Nanobody substitutions against an SH3 domain-containing protein from Planomonospora

The surface that this nanobody covered on its target, an SH3 domain-containing protein from Planomonospora, was made of several beta strands and the loops beside them. It mixed aliphatic side chains with threonines, glutamines and a few charged residues. All structures and binding effects described here were computed, and none was measured.

Target sequence: MIFKRLAGTFTAAAIASGGFVALGTAATPAHAETVCAYKVRNVPSGNYLNVRRKPKKTSKVVDQIDPRYAVLGQCKLATANWRAVQGHKTITTGYVHKRYLKKVLKITR

Starting nanobody: QLQLVESGGGLVQAGGSMRLSCAASRSIYFDIMGWHRQAPGKQRELVAKIDIEGTYYADSVKGRFTISRDNTKNTVYLQMNSLKVEDTAVYYCAAANINENRTYWGQGTQVTVSS

Predicted structure:
């Protein structure tokens, strides 16, 4: 996955040549970024999944997830049982217990 | 760091249309991008969001507003049609990137709908 262009060229013909000369350009490194998508499970029909400020059940609810839609989150757990996710209602980053999520896709760019 | 710059706000008559733009300083491919608004004396509310999995709209704007994005320009748009006086607010662009565990906000752009 590439976030920046590779740049930076020198040619032996730079003195008098036509064509493209990328003056002063530097190579832009490729950067891989990974996100995981999850389906919601273990949430009763008609309910929302709470997103917590801290990775614990007693922490303040900062967002909610509609179980009918995919959830974007980190591919690795934040703690032994808690996953960092983006909530749906306010796009707030927070945590849900891993029991409510099933990984369905790993996306690398 | 991510910088977000909103543009396109202003004064419009009720029933009119307006398009807001939000330019991002880096790729927003994995971001959840949102438009929020805050009317005087009210709490900021989500208007629309878009990510790689789809879109969401608040009930008050469904059928009238459309969020879209152009990943090649790192820009998110909010097309607002059939505007009502109740749509008057400061509109904020927001971006959330799960790998940074952080939400970024623009400065806001004023939308004023006159009757």
């Amino acid at each position: 996955m590439i976030f920046k262009r590779l740049a930076g060229t020198f040619t032996a013909a730079a003195i008098a040549s036509g064509g493209f000369v990328a003056l002063g350009t530097a190579a832009t490194p490729a950067h891989a970024e990974t996100v995981c998508a999850y389906k919601v499970r273990n949430v009763p029909s008609g309910n929302y999944l709470n997103v917590r400020r801290k990775p614990k059940k007693t922490s303040k609810v900062v967002d909610q997830i509609d179980p009918r839609y995919a959830v974007l989150g980190q591919c690795k757990l934040a703690t032994a049982n808690w996953r960092a996710v983006q909530g749906h209602k306010t796009i707030t980053t927070g945590y849900v217990h891993k029991r409510y999520l099933k990984k369905v896709l790993k996306i690398t760019r | 760091q991510l910088q977000l710059v909103e543009s396109g706000g202003g004064l419009v008559q009720a029933g009119g249309s307006m398009r807001l733009s939000c330019a991002a300083s880096r790729s927003i491919y994995f971001d959840i991008m949102g438009w929020h608004r805050q009317a005087p004396g009210k709490q900021r509310e989500l208007v629309a969001k878009i990510d790689i999995e789809g879109t969401y709209y608040a009930d008050s704007v469904k059928g009238r507003f459309t969020i879209s994005r152009d990943n090649t320009k790192n820009t998110v748009y909010l097309q607002m049609n059939s505007l009502k006086v109740e749509d008057t607010a400061v509109y904020y662009c927001a971006a959330a990137n799960i790998n940074e565990n952080r939400t970024y906000w623009g400065q806001g752009t004023q939308v004023t709908v006159s009757s």

Numbering runs sequentially along each chain and follows no antibody scheme. Each variant was compared with its parent, meaning the best design up to that point.

The predicted outcome for N99K, relative to the starting nanobody, was a loss. N99 in CDR3 had formed a hydrogen bond to the backbone of target T34, and the lysine variant could not be placed reliably on the target. A long, charged side chain was probably a poor substitute for a short amide so close to a strand. N99 stayed.

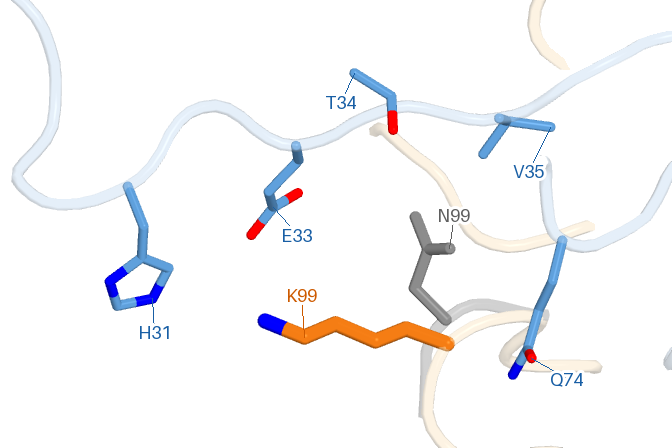
N99K near target E33, T34 and V35, with the old side chain in gray, the new one in orange and target residues in blue. In every panel, a dashed line is a polar contact in that particular model; some don't hold up in repeat predictions, and the text doesn't count them.

When E53L was applied, predicted binding went up. In CDR2, E53 had rested against target A70 and L72, and leucine kept both while reaching target A37. These neighbors were all nonpolar, so they likely suited a hydrocarbon better than a carboxylate, which is costly to remove from water. Elsewhere, binder L46 picked up target I91 and binder I98 lost target Q86. This variant became the parent.

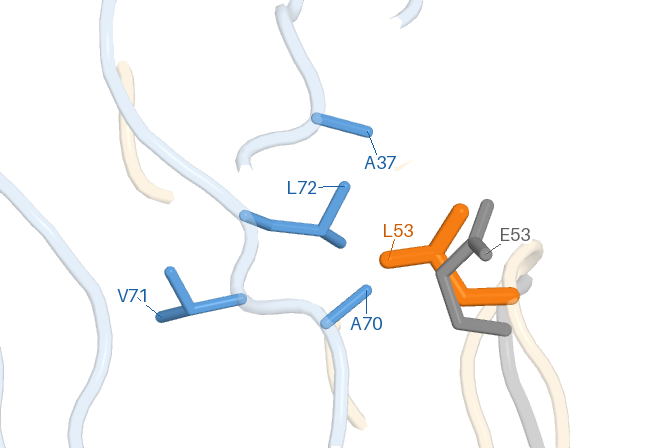
E53L beside target A37, A70, V71 and L72.

When it came to G34L, modelled binding got worse. G34 in CDR1 had only grazed target I91. Leucine made fuller contact, but the nanobody shifted: its L46 left target K89 and I91, and its T103 lost a hydrogen bond to the target I91 backbone. There seemed to be too little room for leucine, and glycine was kept.

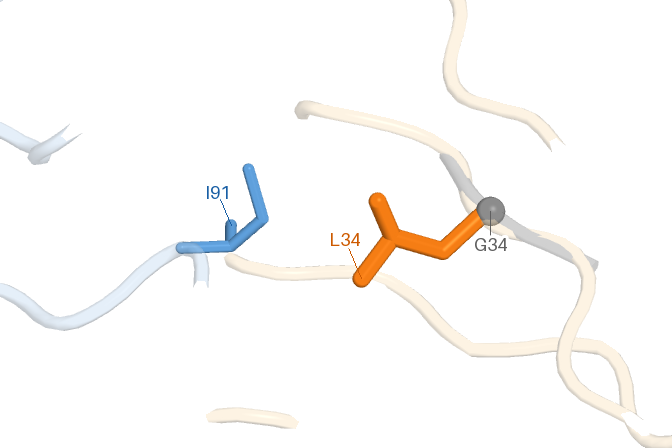
G34L next to target I91, with the old binder superimposed on the new pose.

Honestly, the Y29N mutant looked like a step backward in the prediction. Y29 in CDR1 had lain against target R109, whereas asparagine found no lasting partner. An aromatic ring offers arginine a broad face that a small amide cannot, which may explain the loss even though binder I98 regained target Q86. Tyrosine stayed.

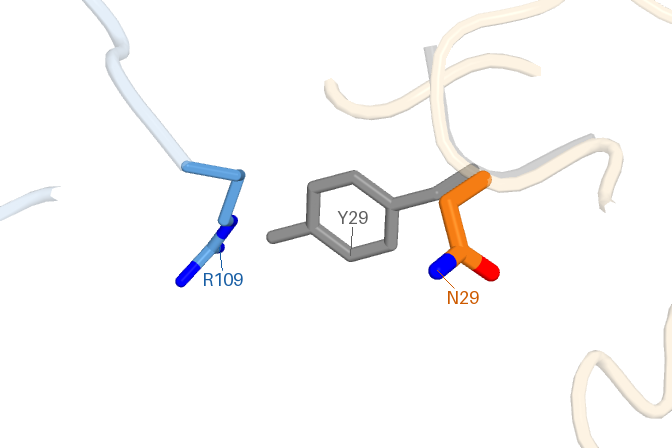
Y29N and target R109.

With L53A/I98H/N99K, predicted binding weakened sharply, and no dependable binding arrangement emerged. The substitutions shortened the leucine on target A37, A70 and L72, put a polar ring where isoleucine had met target V35, G73, A84 and V85, and removed the amide bonded to target T34. N99K had already hurt on its own, but the shares of the other two could not be separated. The parent was unchanged.

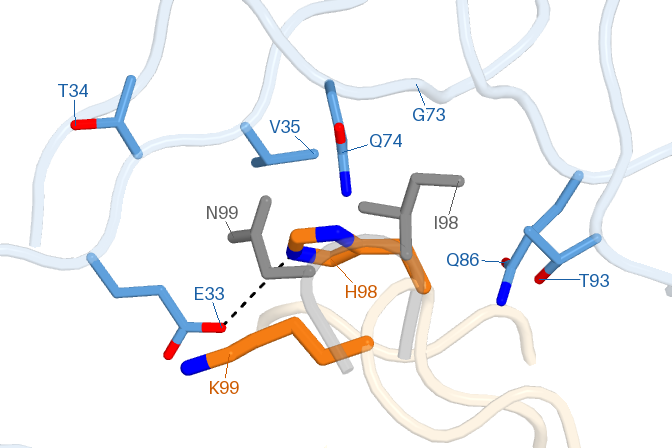
I98H and N99K among target E33, T34, V35, G73 and Q74.

For K49Q, the computed result against the parent was a large loss. K49 in CDR2 had lain along target H88 and I91, and with glutamine the position of the nanobody became uncertain. The length of lysine, its charge or both may have mattered at this target loop, so the cause remained open. K49 was retained.

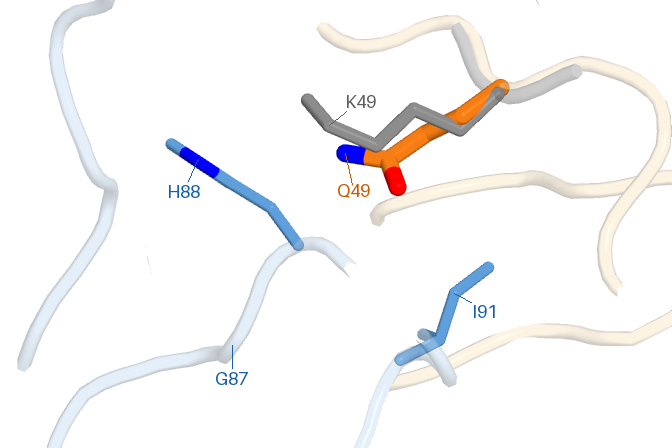
K49Q by target G87, H88 and I91.

Once G34K/N101K/T103D was introduced, predicted binding went far down, leaving no trustworthy model of the complex. In the parent, G34 had sat just within reach of target I91, N101 had brushed target T93 and Y95, and T103 had bonded to the target I91 backbone. Crowding at position 34 or poorly accommodated charges could have been responsible, but no single substitution was isolated. None was carried forward.

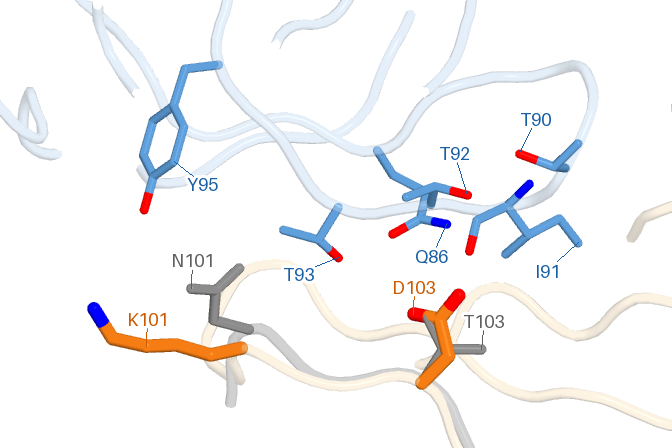
N101K and T103D near target T90, I91, T93 and Y95, with the variant overlaid on the parent's pose.

As for I98L, modelled binding to the target got worse. This CDR3 residue kept its backbone hydrogen bond to target Q74, but traded target V35 and A84 for L72 and Q86. Binder T103 also lost its bond to target I91. Since the two side chains are equal in size, shape was the likely issue: isoleucine branches at the beta carbon, and leucine one carbon farther out. The variant was dropped.

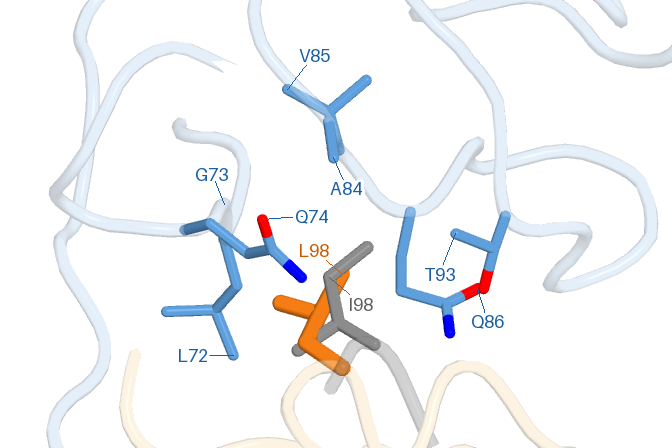
I98L surrounded by target L72, G73, Q74, A84, V85 and Q86.

The I32W mutant looked like a predicted setback. I32 in CDR1 had touched target L72, Q86 and I91, and tryptophan held only Q86 and I91. The nanobody moved, separating its L46 from target K89 and its T103 from the target I91 backbone. As with G34L, added bulk near target I91 appeared to displace neighboring contacts. The parent stood.

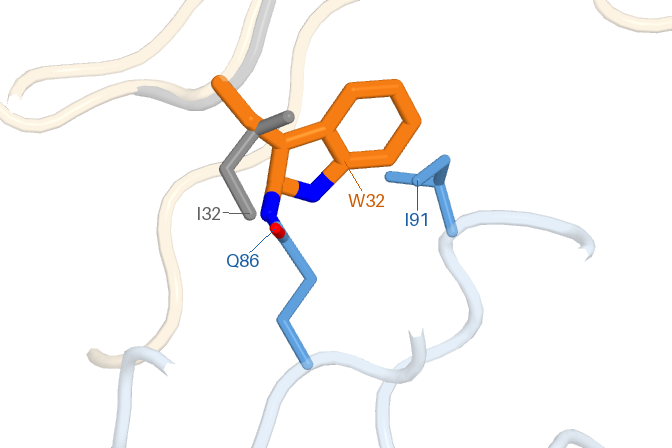
I32W at target Q86 and I91, with the old binder aligned to the new pose.

With I98V, predicted binding improved. Valine kept target V35, G73 and V85 and the backbone bond to target Q74, giving up target A84 while nestling against Q74. Next door, binder N99 gained a hydrogen bond to target E33. Taken with I98L, this suggested that the site preferred a compact, beta-branched residue. I98V joined E53L in the parent.

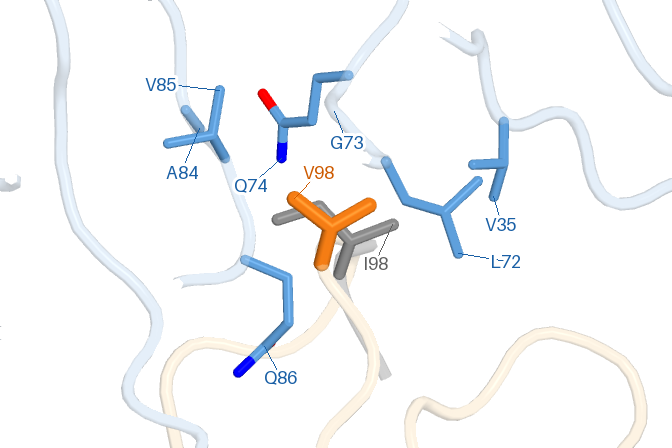
I98V among target V35, G73, Q74, A84 and V85.

The modelled outcome for F30Y/I52F/L53I, set against that parent, was a heavy loss, with no well-defined pose. F30 in CDR1 had spanned target E33, V35 and I107 through R109. In CDR2, I52 had met target L72 and I107, and L53 had covered target A37 and A70 through L72. An added hydroxyl, a larger side chain or a moved branch could each have disturbed the fit. All three were discarded.

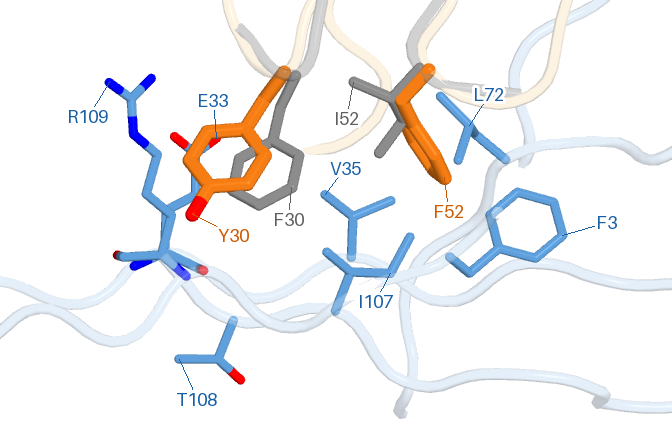
F30Y and I52F near target V35, L72, I107 and R109, with the variant placed on the parent's pose.

When Y56G was made, computed binding went up. Y56 in CDR2 had leaned on target Y69, while glycine only skimmed target F10, T11 and A12. Binder N101 gained a hydrogen bond to target T93, and binder F30 lost target T108. The contacts did not clearly explain the gain, though removing the ring may have let the nanobody settle differently. Y56G was carried forward.

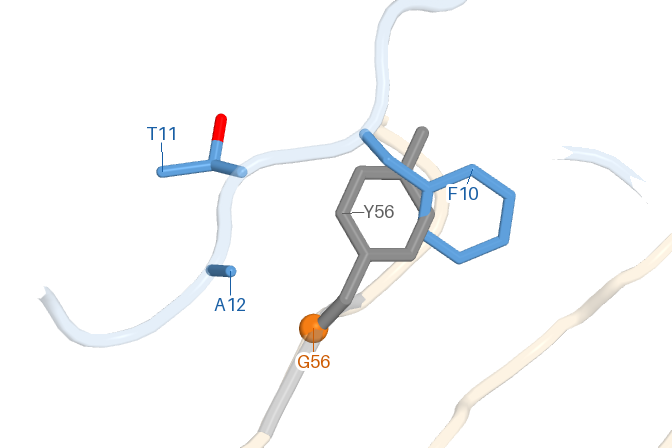
Y56G with target F10, T11 and A12, the old binder superimposed on the new pose.

In the case of F30H, predicted binding got much worse. Histidine still touched target E33, V35, I107 and R109, and even added a hydrogen bond to the E33 backbone. However, the pose changed, with binder L46 losing target I91 and binder N101 losing its bond to target T93. The smaller, more polar ring probably suited the valine and isoleucine of this patch less well. F30 stayed.

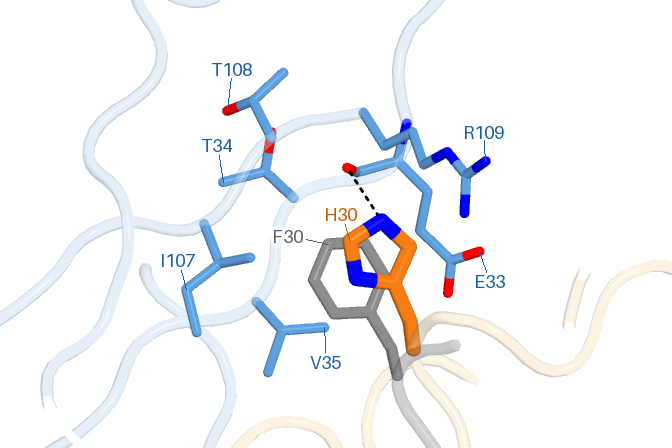
F30H against target E33, V35, I107 and R109.

The I32M/N101L/T103R mutant looked like an improvement in the calculations. M32 kept the contacts with target Q86 and I91. L101 gave up the hydrogen bond to target T93 and lay loosely near target Q74, A84, T93 and Y95. R103 replaced the bond to the target I91 backbone with bonds to target T92 and the T90 backbone. The reach of arginine was a plausible contributor, but the gain could be credited only to the set, which passed into the parent together.

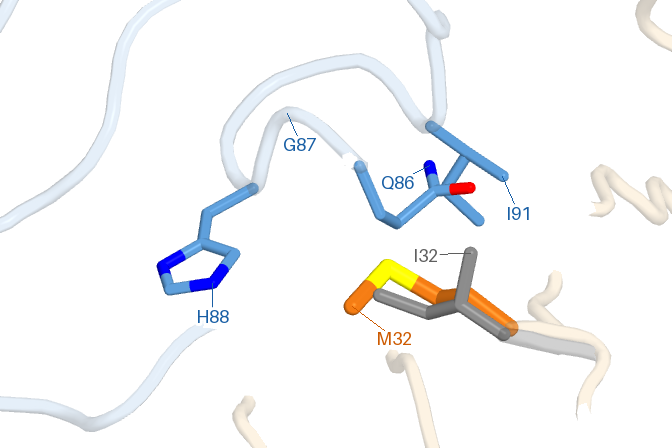
I32M beside target Q86, G87, H88 and I91.

With Y29W/I52Y/N99A, modelled binding weakened. W29 kept target R109 and added target K4, while Y52 left target L72 for I2 and I107. A99 could not make the asparagine's hydrogen bonds to target E33 and T34. Binder N97 also lost its bond to target E33, and binder V98 came away from target V35. The new aromatic contacts apparently did not offset a loosened CDR3, although the individual effects were unresolved. The set was dropped.

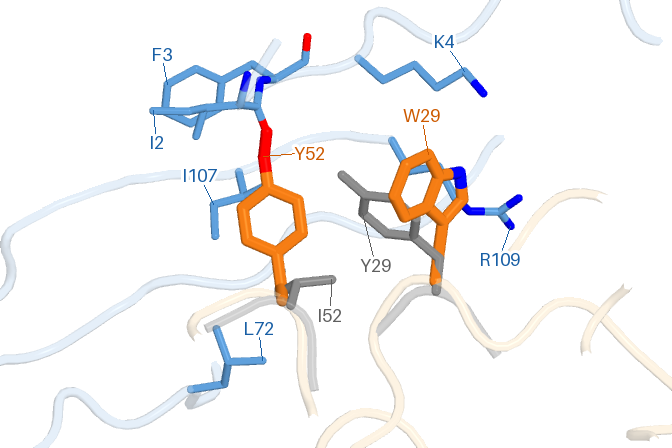
I52Y and Y29W with target I2, K4, L72, I107 and R109.

The predicted outcome for D51S, compared with the parent, was a wash. D51 in CDR2 had rested on target L72, which serine hardly reached. Meanwhile, binder K49 went from lying against target H88 to hydrogen bonding with its backbone. The aspartate seemed to contribute little that could not be made up nearby, and the parent kept it.

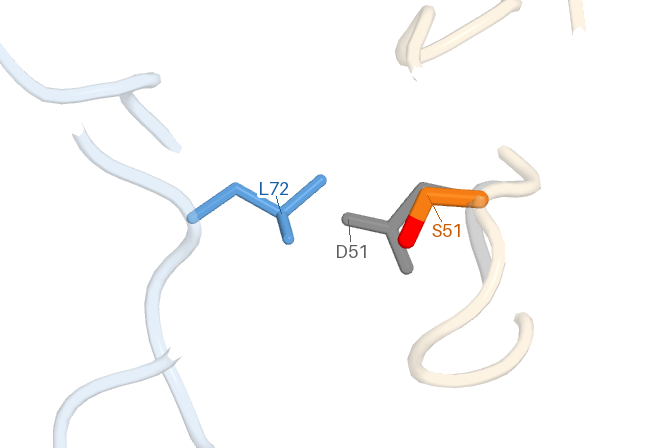
D51S next to target L72.

When M32G was applied, computed binding stayed about flat. The methionine's contacts with target Q86 and I91 gave way to a hydrogen bond from the glycine backbone to Q86. Binder L46 moved from target K89 and I91 to target F10, while binder K49 shifted onto target I91 and bonded to the H88 backbone. These rearrangements may have compensated for the missing side chain. M32 remained.

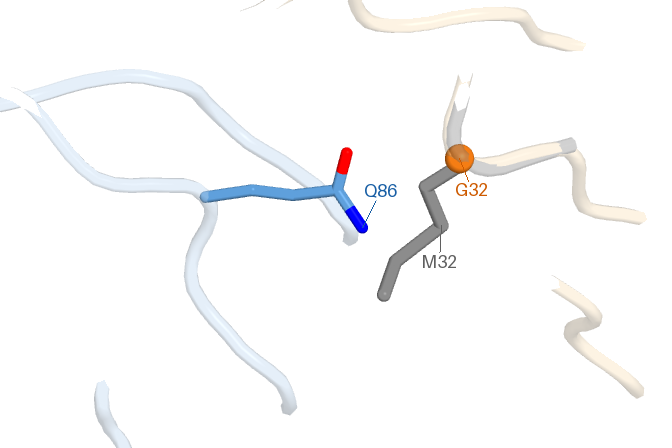
M32G at target Q86, with the old binder overlaid on the new pose.

When it came to N97T, predicted binding got far worse. N97 in CDR3 had hydrogen bonded to target E33, whereas threonine made only glancing contact with target T93. Binder I52 gained target I107, to little apparent benefit. Threonine can also donate a hydrogen bond, but it probably lacked the reach and geometry of the amide. N97 was kept.

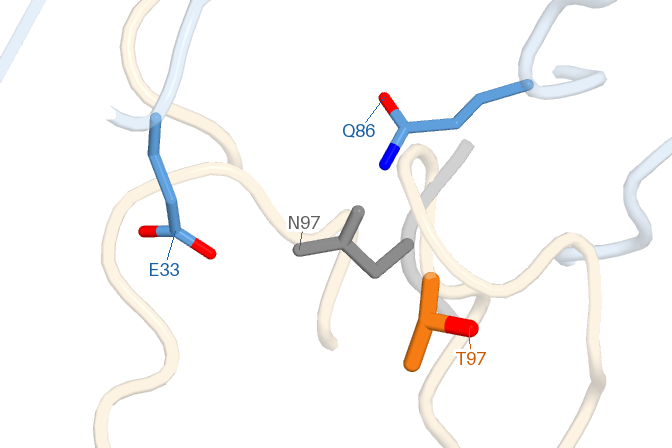
N97T near target E33 and Q86.

The best design overall carried I32M/E53L/Y56G/I98V/N101L/T103R. It was predicted to bind far better than the starting nanobody, and its interface was modelled with confidence.

Final nanobody: QLQLVESGGGLVQAGGSMRLSCAASRSIYFDMMGWHRQAPGKQRELVAKIDILGTGYADSVKGRFTISRDNTKNTVYLQMNSLKVEDTAVYYCAAANVNELRRYWGQGTQVTVSS

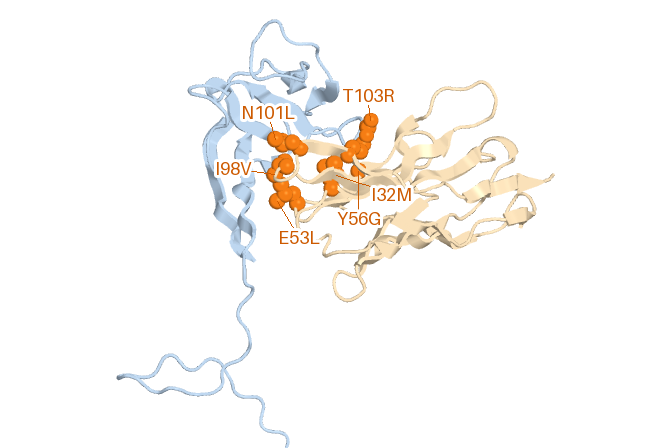
The whole final complex, with the target in pale blue, the binder in pale orange and side chains that differ from the start as orange spheres.

For a binder to this surface, the predictions favored a CDR3 with a compact, beta-branched valine at 98, flanked by asparagines at 97 and 99 that bonded to target E33 and the T34 backbone. In CDR1 they favored tyrosine at 29 against target R109 and phenylalanine at 30 across target V35 and I107. In CDR2 they favored lysine at 49 beside target H88, leucine over glutamate at 53 on the nonpolar patch around target A70 and L72, and glycine over tyrosine at 56. R103 supplied hydrogen bonds to target T90 and T92, though its support came only from a combined variant.

The binder tolerated serine at 51 and glycine at 32. The predictions argued against tryptophan at 32 or leucine at 34 near target I91, histidine at 30, leucine at 98, and giving up the amides at 97 and 99. A new local contact was a poor guide on its own, because several variants gained one while losing others across the interface and were predicted to bind worse.